# Reshaping a nanobody against a DUF4258 protein

The target is a DUF4258 domain-containing protein from Cyanophyceae: MNSAEKSALIVELAQLGIKHTPEKIVKIAKQADGKIVFLEEGNSDSGLQHILKEHSLEFADQGIKQNQIPDVIITALTEGKMIGYQGRKKTRIIYEVNFNGKTHYIALTVSDNGYIVGANPRTYP

The starting binder is a 115-residue nanobody: QVQLQESGGGLVQPGGSLRLSCAASGSTFSNNNFGWYRQPPGKQREWVATIYSSGGAIYADSVKGRFAISRDNAKNTVYLQMNDLKPEDTAVYYCNAANFITNSWGQGTQVTVSS

Backbone model:
């Protein structure tokens, strides 16, 4: 994604009245249904900082380096297949995604407005 | 909940200026993004400007250079300074507050640009 494409999506977030912090957006993309999903630097409770704090070692165990975590998350949401749910609540969706030539399973919590709250890798579907 | 109260609308001649205010009450003002939107007669509501919690601002192309959005965190108020007004700026102007949980709208204030 080039800088102009990223900027256009950020303008679209503003047009829709979606809360965001443009300078802290790490990754942003539009899903096939038109929903904009975005990963911010966040804090200890949500976003990239939260994901790194809680799950960076789990990602590393699966061969996903810390600097690749934003890419695998966005790839899962744009190119992955939804295959199930983690837990009993429907807020955490499991995606099957091919990344760096391997199949991965990533559970993702995305808010209604497209903010990526959390992500964890799984060793099984 | 954020409650929003707009003011400052009215009748103005082309080329004139007007300053809209949006007083916010309730939740934490500084954590919100605020926006101005407008609904021209017979048209859908359109985005005008956004001011981020950081103070940065972005504008629709149609108002760049003529309008300025600002915020005063001490007064919990957002402003829209509108200069060089044109008949096509005629609309009901709405203030919006967005935080991580909620999205709140004001009741609107009428701006009419006519000779």
């Amino acid at each position: 994604m080039n800088s102009a494409e990223k900027s256009a999506l950020i303008v679209e977030l503003a047009q829709l009245g979606i809360k965001h912090t443009p300078e802290k957006i790490v990754k942003i993309a539009k899903q096939a249904d038109g929903k904009i999903v975005f990963l911010e630097e966040g804090n200890s409770d949500s976003g990239l900082q939260h994901i790194l704090k809680e799950h960076s070692l789990e990602f590393a165990d699966q061969g996903i380096k810390q600097n690749q975590i934003p890419d695998v998350i966005i790839t899962a949401l744009t190119e992955g297949k939804m295959i199930g749910y983690q837990g009993r609540k429907k807020t955490r969706i499991i995606y099957e995604v091919n990344f760096n030539g391997k199949t991965h399973y990533i559970a993702l919590t995305v808010s209604d407005n497209g903010y990526i709250v959390g992500a964890n890798p799984r060793t099984y579907p | 909940q954020v409650q929003l109260q707009e003011s400052g609308g009215g009748l103005v001649q082309p080329g004139g200026s007007l300053r809209l205010s949006c007083a916010a009450s309730g939740s934490t003002f500084s954590n919100n993004n605020f926006g101005w939107y407008r609904q021209p007669p017979g048209k859908q509501r359109e985005w005008v400007a956004t001011i981020y919690s950081s103070g940065g601002a972005i504008y629709a192309d149609s108002v760049k250079g003529r309008f300025a959005i600002s915020r005063d965190n001490a007064k919990n108020t957002v402003y829209l300074q509108m200069n060089d007004l044109k008949p096509e700026d005629t609309a009901v102007y709405y203030c919006n507050a967005a935080n991580f949980i909620t999205n709140s709208w004001g009741q609107g204030t009428q701006v009419t640009v006519s000779s």

The site centres on the end of a target helix, A14 to L16, and the following loop, G17 to T21. The binder's framework residues Y37 and W47 meet the helix, N31 and N33 in CDR1 hydrogen-bond to the loop, and Y52 in CDR2 rests against target H20 and P22. In CDR3, A98, F100 and N103 reach target K19, Y115 and G17, respectively. Numbering is sequential along each chain and follows no antibody scheme.

All structures and outcomes here are model predictions, not experimental results. Each trial alters the parent sequence, meaning the best design so far.

## 1. T102S

Does T102S make the binder less sticky toward the target? No, it is predicted to be about equally sticky. Neither threonine nor serine holds a lasting target contact at this CDR3 position, which may be why removing a methyl group matters little. The parent sequence keeps T102.

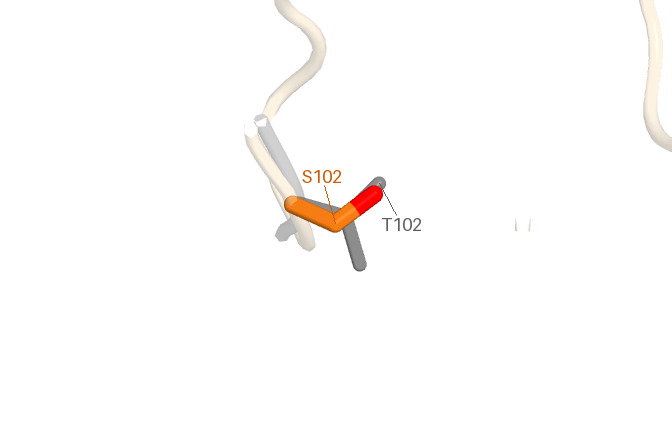
T102S, with the old side chain in gray and the new in orange; target residues, blue in close-ups, are too distant to appear here. Each close-up shows one of several predicted models, with close polar atoms joined by dashes; only those that persist from model to model count as bonds in the text.

## 2. N99T and N103R

Is the variant with N99T and N103R better, worse or the same as the parent sequence? About the same in predicted binding, so neither CDR3 substitution is kept.

N99 only grazes target K19, whereas the backbone of T99 hydrogen-bonds to target K19 and N113. Arginine shifts the bond at position 103 from the backbone of target G17 to that of L16, and binder N31 loses its bond to target K19. The gains and losses may cancel.

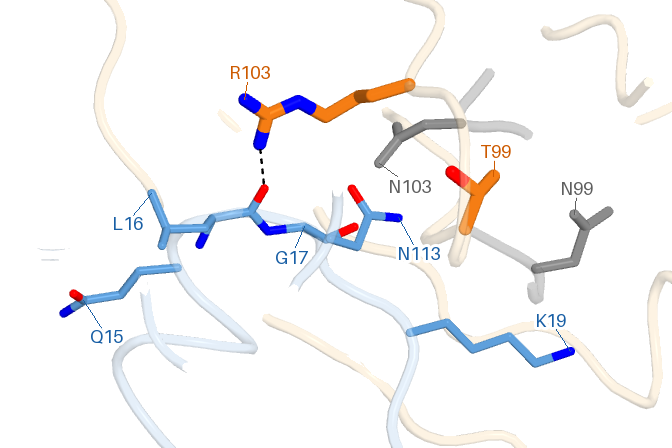
N99T and N103R beside target Q15, L16, G17, K19 and N113.

## 3. T50D

Does T50D favour binding or disfavour it? The prediction strongly disfavours it, and T50 stays. This CDR2 threonine lightly brushes target A14, and the aspartate variant has no reliable bound structure. One possible reason is that a carboxylate beside alanine gives up water without finding a charged partner.

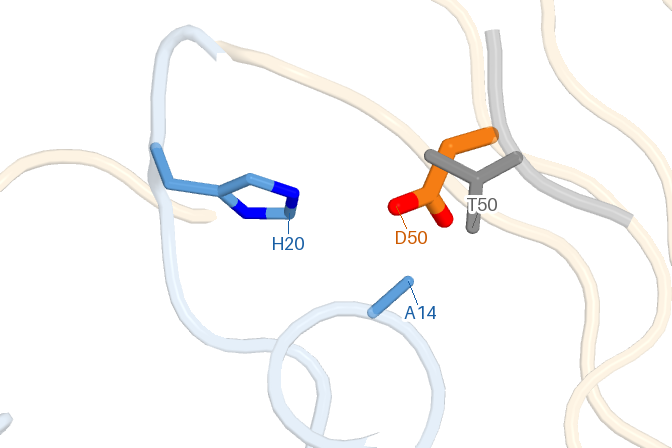
T50D with target A14 and H20.

## 4. S53Q

What would you expect from S53Q? Expect roughly unchanged binding. The CDR2 serine scarcely reaches target K19, while the longer glutamine hydrogen-bonds to it. A bond between flexible partners may barely repay the cost of ordering them and displacing water. The parent sequence is unchanged.

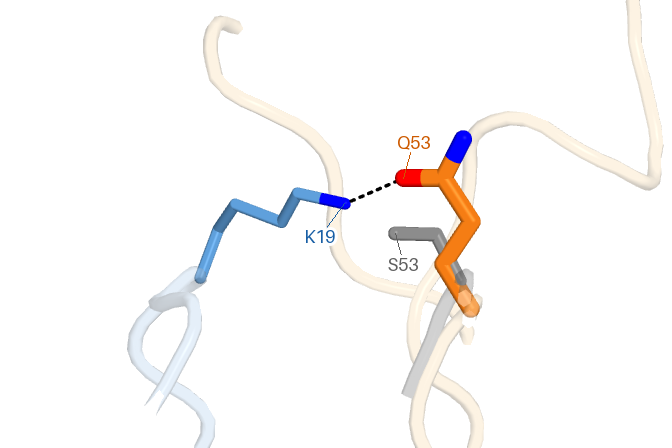
S53Q next to target K19.

## 5. N31L and F100R

Do N31L and F100R leave binding intact? No, they impair predicted binding and are dropped.

In CDR1, L31 lacks the backbone bond that N31 makes to target K19. In CDR3, R100 keeps phenylalanine's contact with target Y115, touches K19 and forms a salt bridge with E40, while the binder loop gains backbone bonds. However, binder W47 and I58 lose target A14, and binder N103 loses target G17. Those losses may outweigh the salt bridge, though neither substitution can be blamed alone.

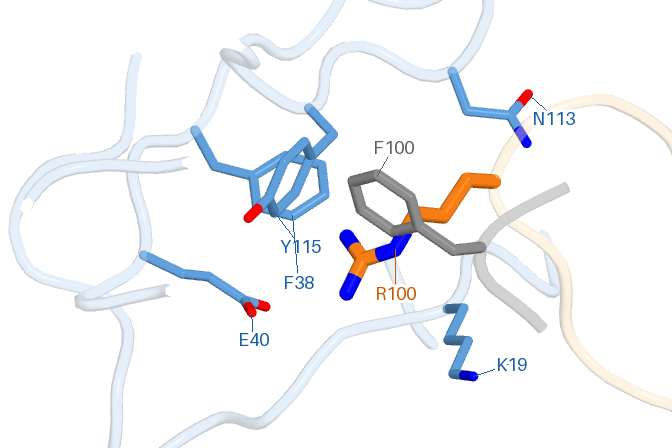
F100R, with the old binder laid onto the new pose, near target K19, F38, E40, N113 and Y115.

## 6. Y52I

Would Y52I tighten or loosen the grip on the target? Loosen it greatly, the model predicts. Y52 in CDR2 lies against target H20 and P22 and hydrogen-bonds to H20, but the isoleucine variant cannot be placed with confidence. Isoleucine has neither the flat ring nor the hydroxyl, and either loss could matter. Y52 stays.

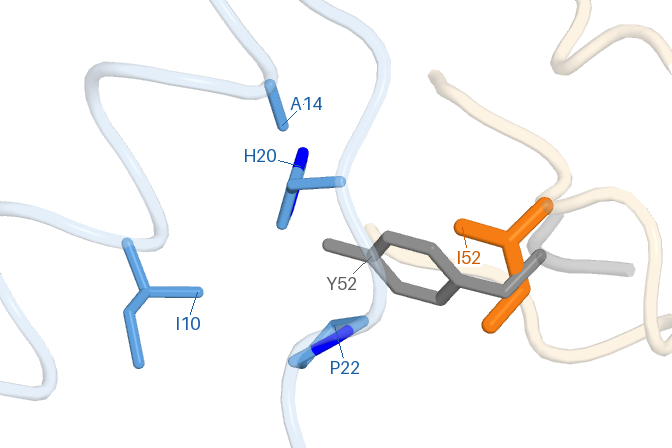
Y52I among target I10, A14, H20 and P22.

## 7. N33D and Y52L

With N33D and Y52L, does the binder become less sticky? Yes, far less sticky in the prediction, and both are discarded.

N33 normally hydrogen-bonds to target K19 and the H20 backbone, while Y52 covers target H20 and P22. No dependable pose emerges for the variant. Losing tyrosine is a plausible cause given trial 6, but the aspartate's share is unknown.

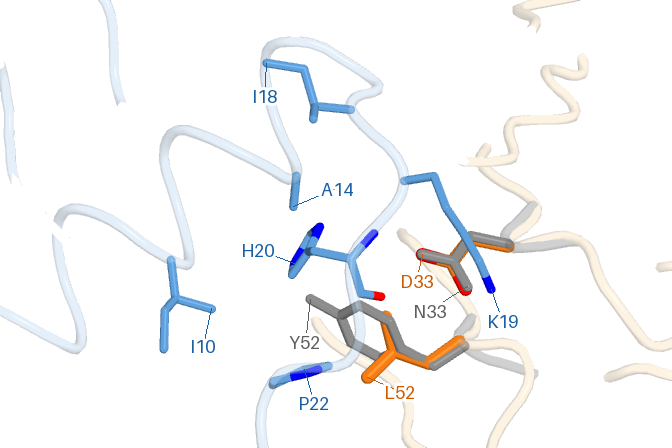
N33D and Y52L laid onto the earlier design's pose, with target I10, A14, I18, K19, H20 and P22.

## 8. N33Q

Is the N33Q variant better, worse or the same for binding the target? Better, as computed, and it becomes the parent sequence.

Asparagine bonds to target K19 and the H20 backbone. Glutamine, one methylene longer, bonds to the backbones of both target I18 and H20 while lying along K19. The extra reach seems to suit this loop's exposed main chain, even though binder N31 loses its bond to target K19.

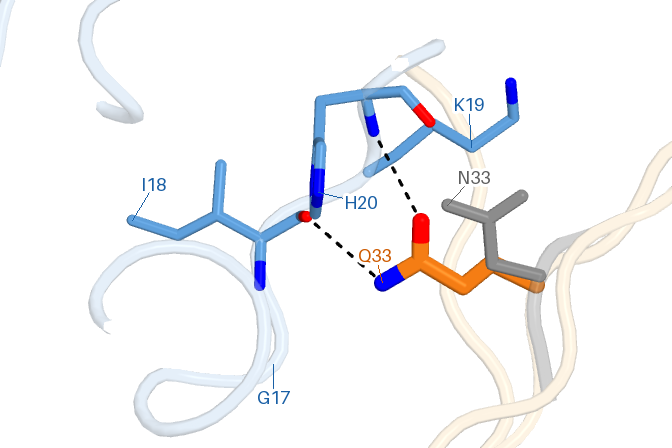
N33Q against target G17, I18, K19 and H20.

## 9. Q33N and F100L

Do Q33N and F100L favour binding or disfavour it? They disfavour predicted binding, so the parent sequence stands.

Shortening residue 33 forfeits the bond to target I18, and binder T50 loses contact with target A14. L100 still meets target Y115, as phenylalanine does, and also touches K19. The decline fits a reversal of trial 8, although leucine's effect is not isolated.

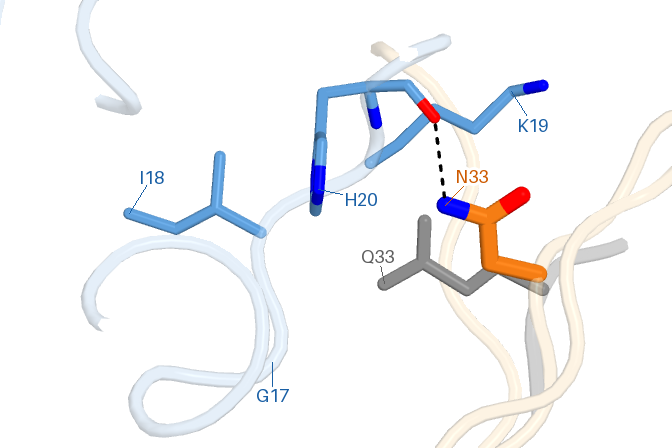
Q33N with target G17, I18, K19 and H20.

## 10. N103R

What would you expect if N103R were applied alone? Expect much weaker binding. The substitution is not kept.

Arginine trades asparagine's bond to the target G17 backbone for bonds to target N113 and the L16 backbone, and it stretches across G17, I18 and N113. Binder N31, N99 and F100 gain backbone bonds, while W47 loses target V11. The interface looks richer, so the contacts do not explain this large drop.

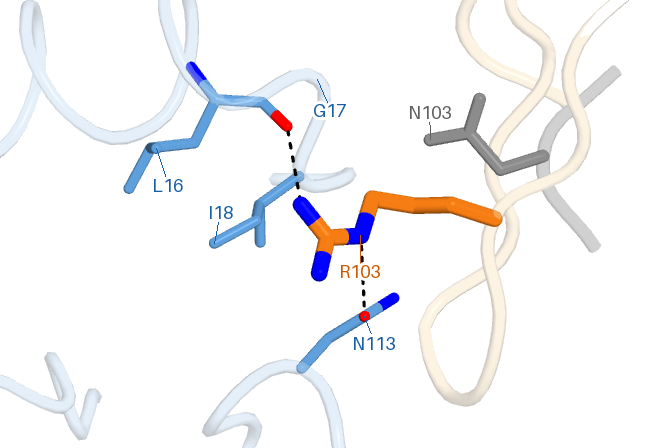
N103R beside target L16, G17, I18 and N113.

## 11. F100Y and I101F

Do F100Y and I101F leave binding intact? Yes, and they are predicted to improve it. Both join the parent sequence.

F100 leans on target Y115. Y100 also lies against target K19 and E40, hydrogen-bonds to T21 and E40, and bonds through its backbone to S111. Where I101 has no stable partner, F101 covers target S111 and V117. Binder N31 and N99 gain backbone bonds, and W47 loses target V11.

The new hydroxyl plausibly satisfies a polar patch while the neighbouring ring fills unused surface, but their contributions cannot be separated.

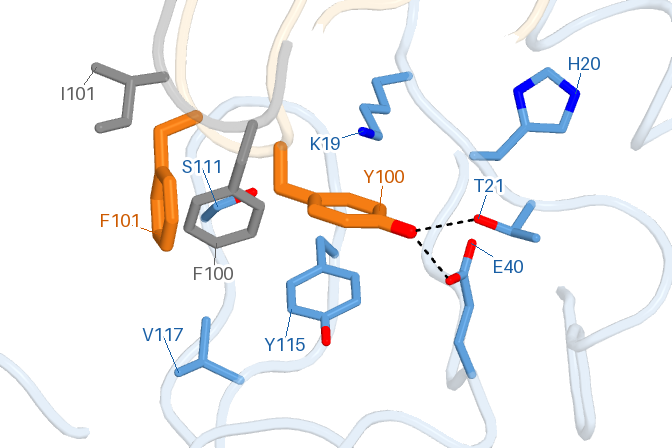
F100Y and I101F with target K19, T21, E40, S111, Y115 and V117.

## 12. Y52I, A98D and Y100F

Would Y52I, A98D and Y100F tighten or loosen the grip? Loosen it sharply, according to the model, and none is retained.

The variant has no trustworthy pose. Y52I, already damaging alone, removes the ring beside target H20 and P22. A98D puts a charge where CDR3's small alanine meets target K19, and Y100F removes the hydroxyl available to target T21 and E40. Any of these could contribute.

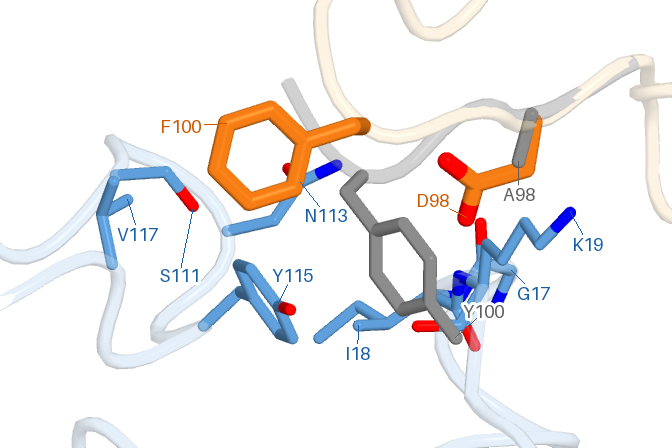
Y100F and A98D laid onto the earlier design's pose, near target residues including K19, S111, N113 and Y115.

## 13. N31S, N99T and N103R

With N31S, N99T and N103R, does the binder become less sticky? No, it is predicted to become stickier, and all three are carried forward.

S31 and T99 preserve their predecessors' backbone bonds to target K19 and N113, respectively. N103 by now bonds to target N113. R103 keeps that partner, adds a bond to the target L16 backbone and lies over G17, I18 and N113. Binder T102 also gains a backbone bond to target N113.

Arginine makes the same contacts as in trial 10, with the opposite outcome. Its value apparently depends on the surrounding sequence, and no single substitution earns the credit.

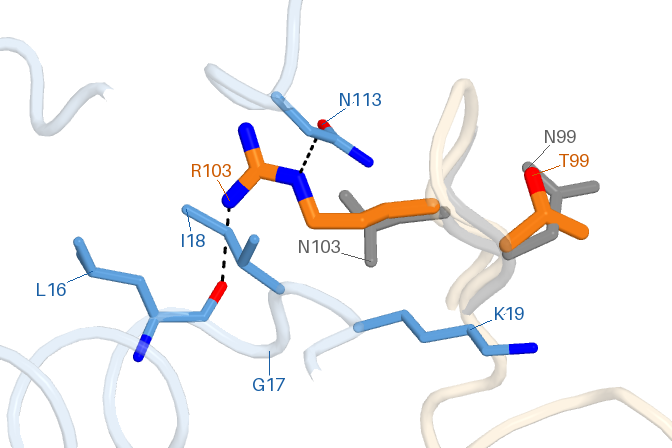
N103R and N99T alongside target L16, G17, I18, K19 and N113.

## 14. Y52I

Is the Y52I variant better, worse or the same as this parent sequence? Far worse in predicted binding, so tyrosine remains. Isoleucine still touches target P22 but loses both the packing and the hydrogen bond with H20. This suggests that engaging the histidine is central to tyrosine's role.

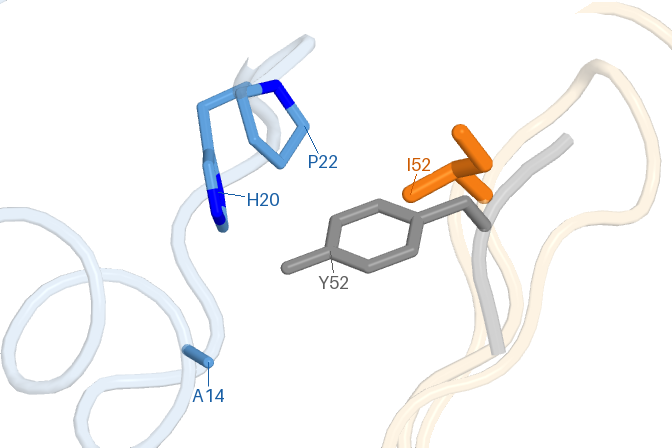
Y52I near target A14, H20 and P22.

## 15. I58M, A98D and F101D

Do I58M, A98D and F101D favour binding or disfavour it? They heavily disfavour it in the model and are set aside.

In the parent sequence, I58 in CDR2 skims target A14, A98 sits against target K19, and F101 covers target S111 and V117. The variant's placement is too uncertain to read. Burying two carboxylates in place of nonpolar side chains could be costly, even near a lysine, but the individual effects are unresolved.

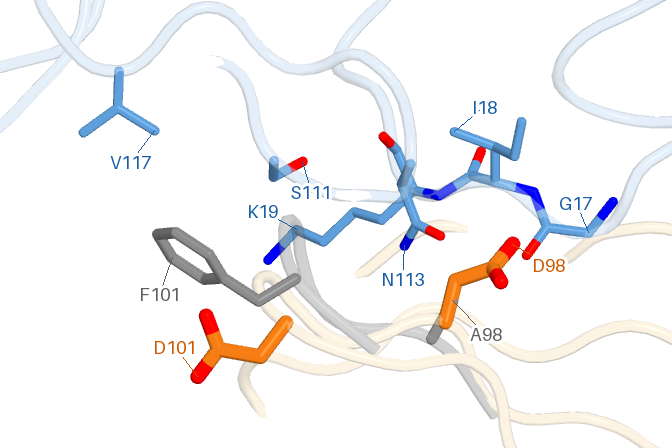
A98D and F101D laid onto the earlier design's pose, with target G17, I18, K19, S111, N113 and V117.

## 16. Q33N, F101I and R103G

What would you expect from Q33N, F101I and R103G together? Expect far weaker binding. The parent sequence is retained.

N33 keeps only the bond to the target H20 backbone. I101 gives up target S111 and V117 while making a backbone bond to N113, and G103 holds none of arginine's contacts. Binder Y100 also loses its bond to target T21 and its packing against E40. Despite some new contacts elsewhere, shrinking these side chains probably strips away too much interface.

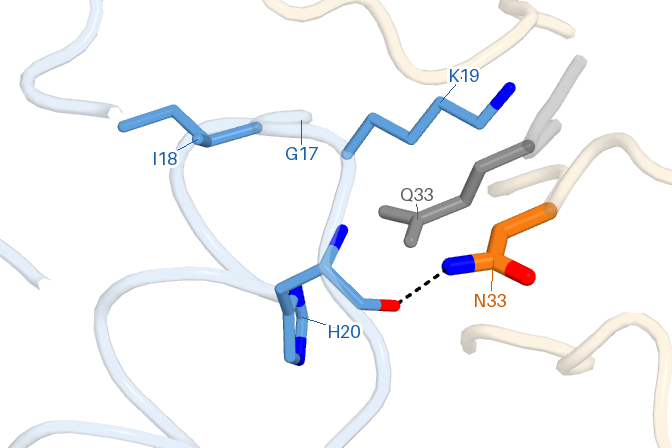
Q33N facing target G17, I18, K19 and H20.

## What this target wants from a binder

The best design comes from trial 13. It carries N31S, N33Q, N99T, F100Y, I101F and N103R, and is predicted to bind far better than the start, with a confidently modelled interface.

Its sequence is: QVQLQESGGGLVQPGGSLRLSCAASGSTFSSNQFGWYRQPPGKQREWVATIYSSGGAIYADSVKGRFAISRDNAKNTVYLQMNDLKPEDTAVYYCNAATYFTRSWGQGTQVTVSS

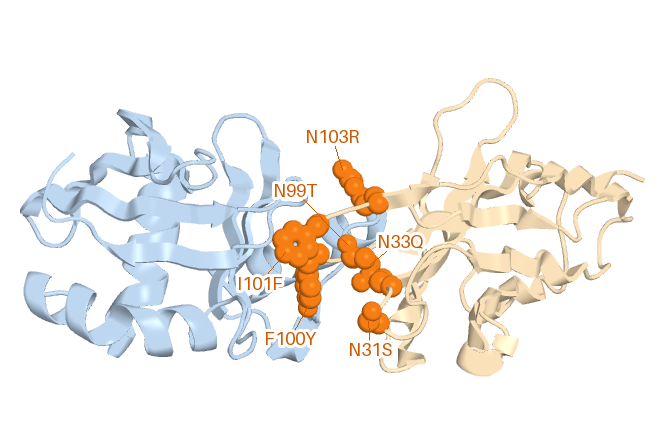
The final complex, with the target in pale blue, the binder in pale orange and side chains that differ from the start as orange spheres.

The predictions favour a binder that surrounds the target loop at K19 and H20. The clearest preferences are glutamine at binder position 33, long enough to bond to the backbones of target I18 and H20, and tyrosine at 52, against target H20 and P22. Framework Y37 and W47 hold the helix, although neither is varied here.

In CDR3, the predictions favour the aromatic pair Y100 and F101, the first offering a hydroxyl to target T21 and E40, the second a nonpolar face to target S111 and V117. Small A98 fits against target K19, and the backbones of T99 and T102 bond to target N113. R103 is favoured only as part of a combination, alongside S31, T99 and the aromatic pair.

They argue against aliphatic replacements at binder position 52, shortening Q33 and placing aspartate at 50. Aspartates at 33, 98 and 101 are also suspect, though they appear only alongside other substitutions. Above all, avoid judging a design by its new bonds alone, since an added hydrogen bond or salt bridge can accompany unchanged or weaker predicted binding.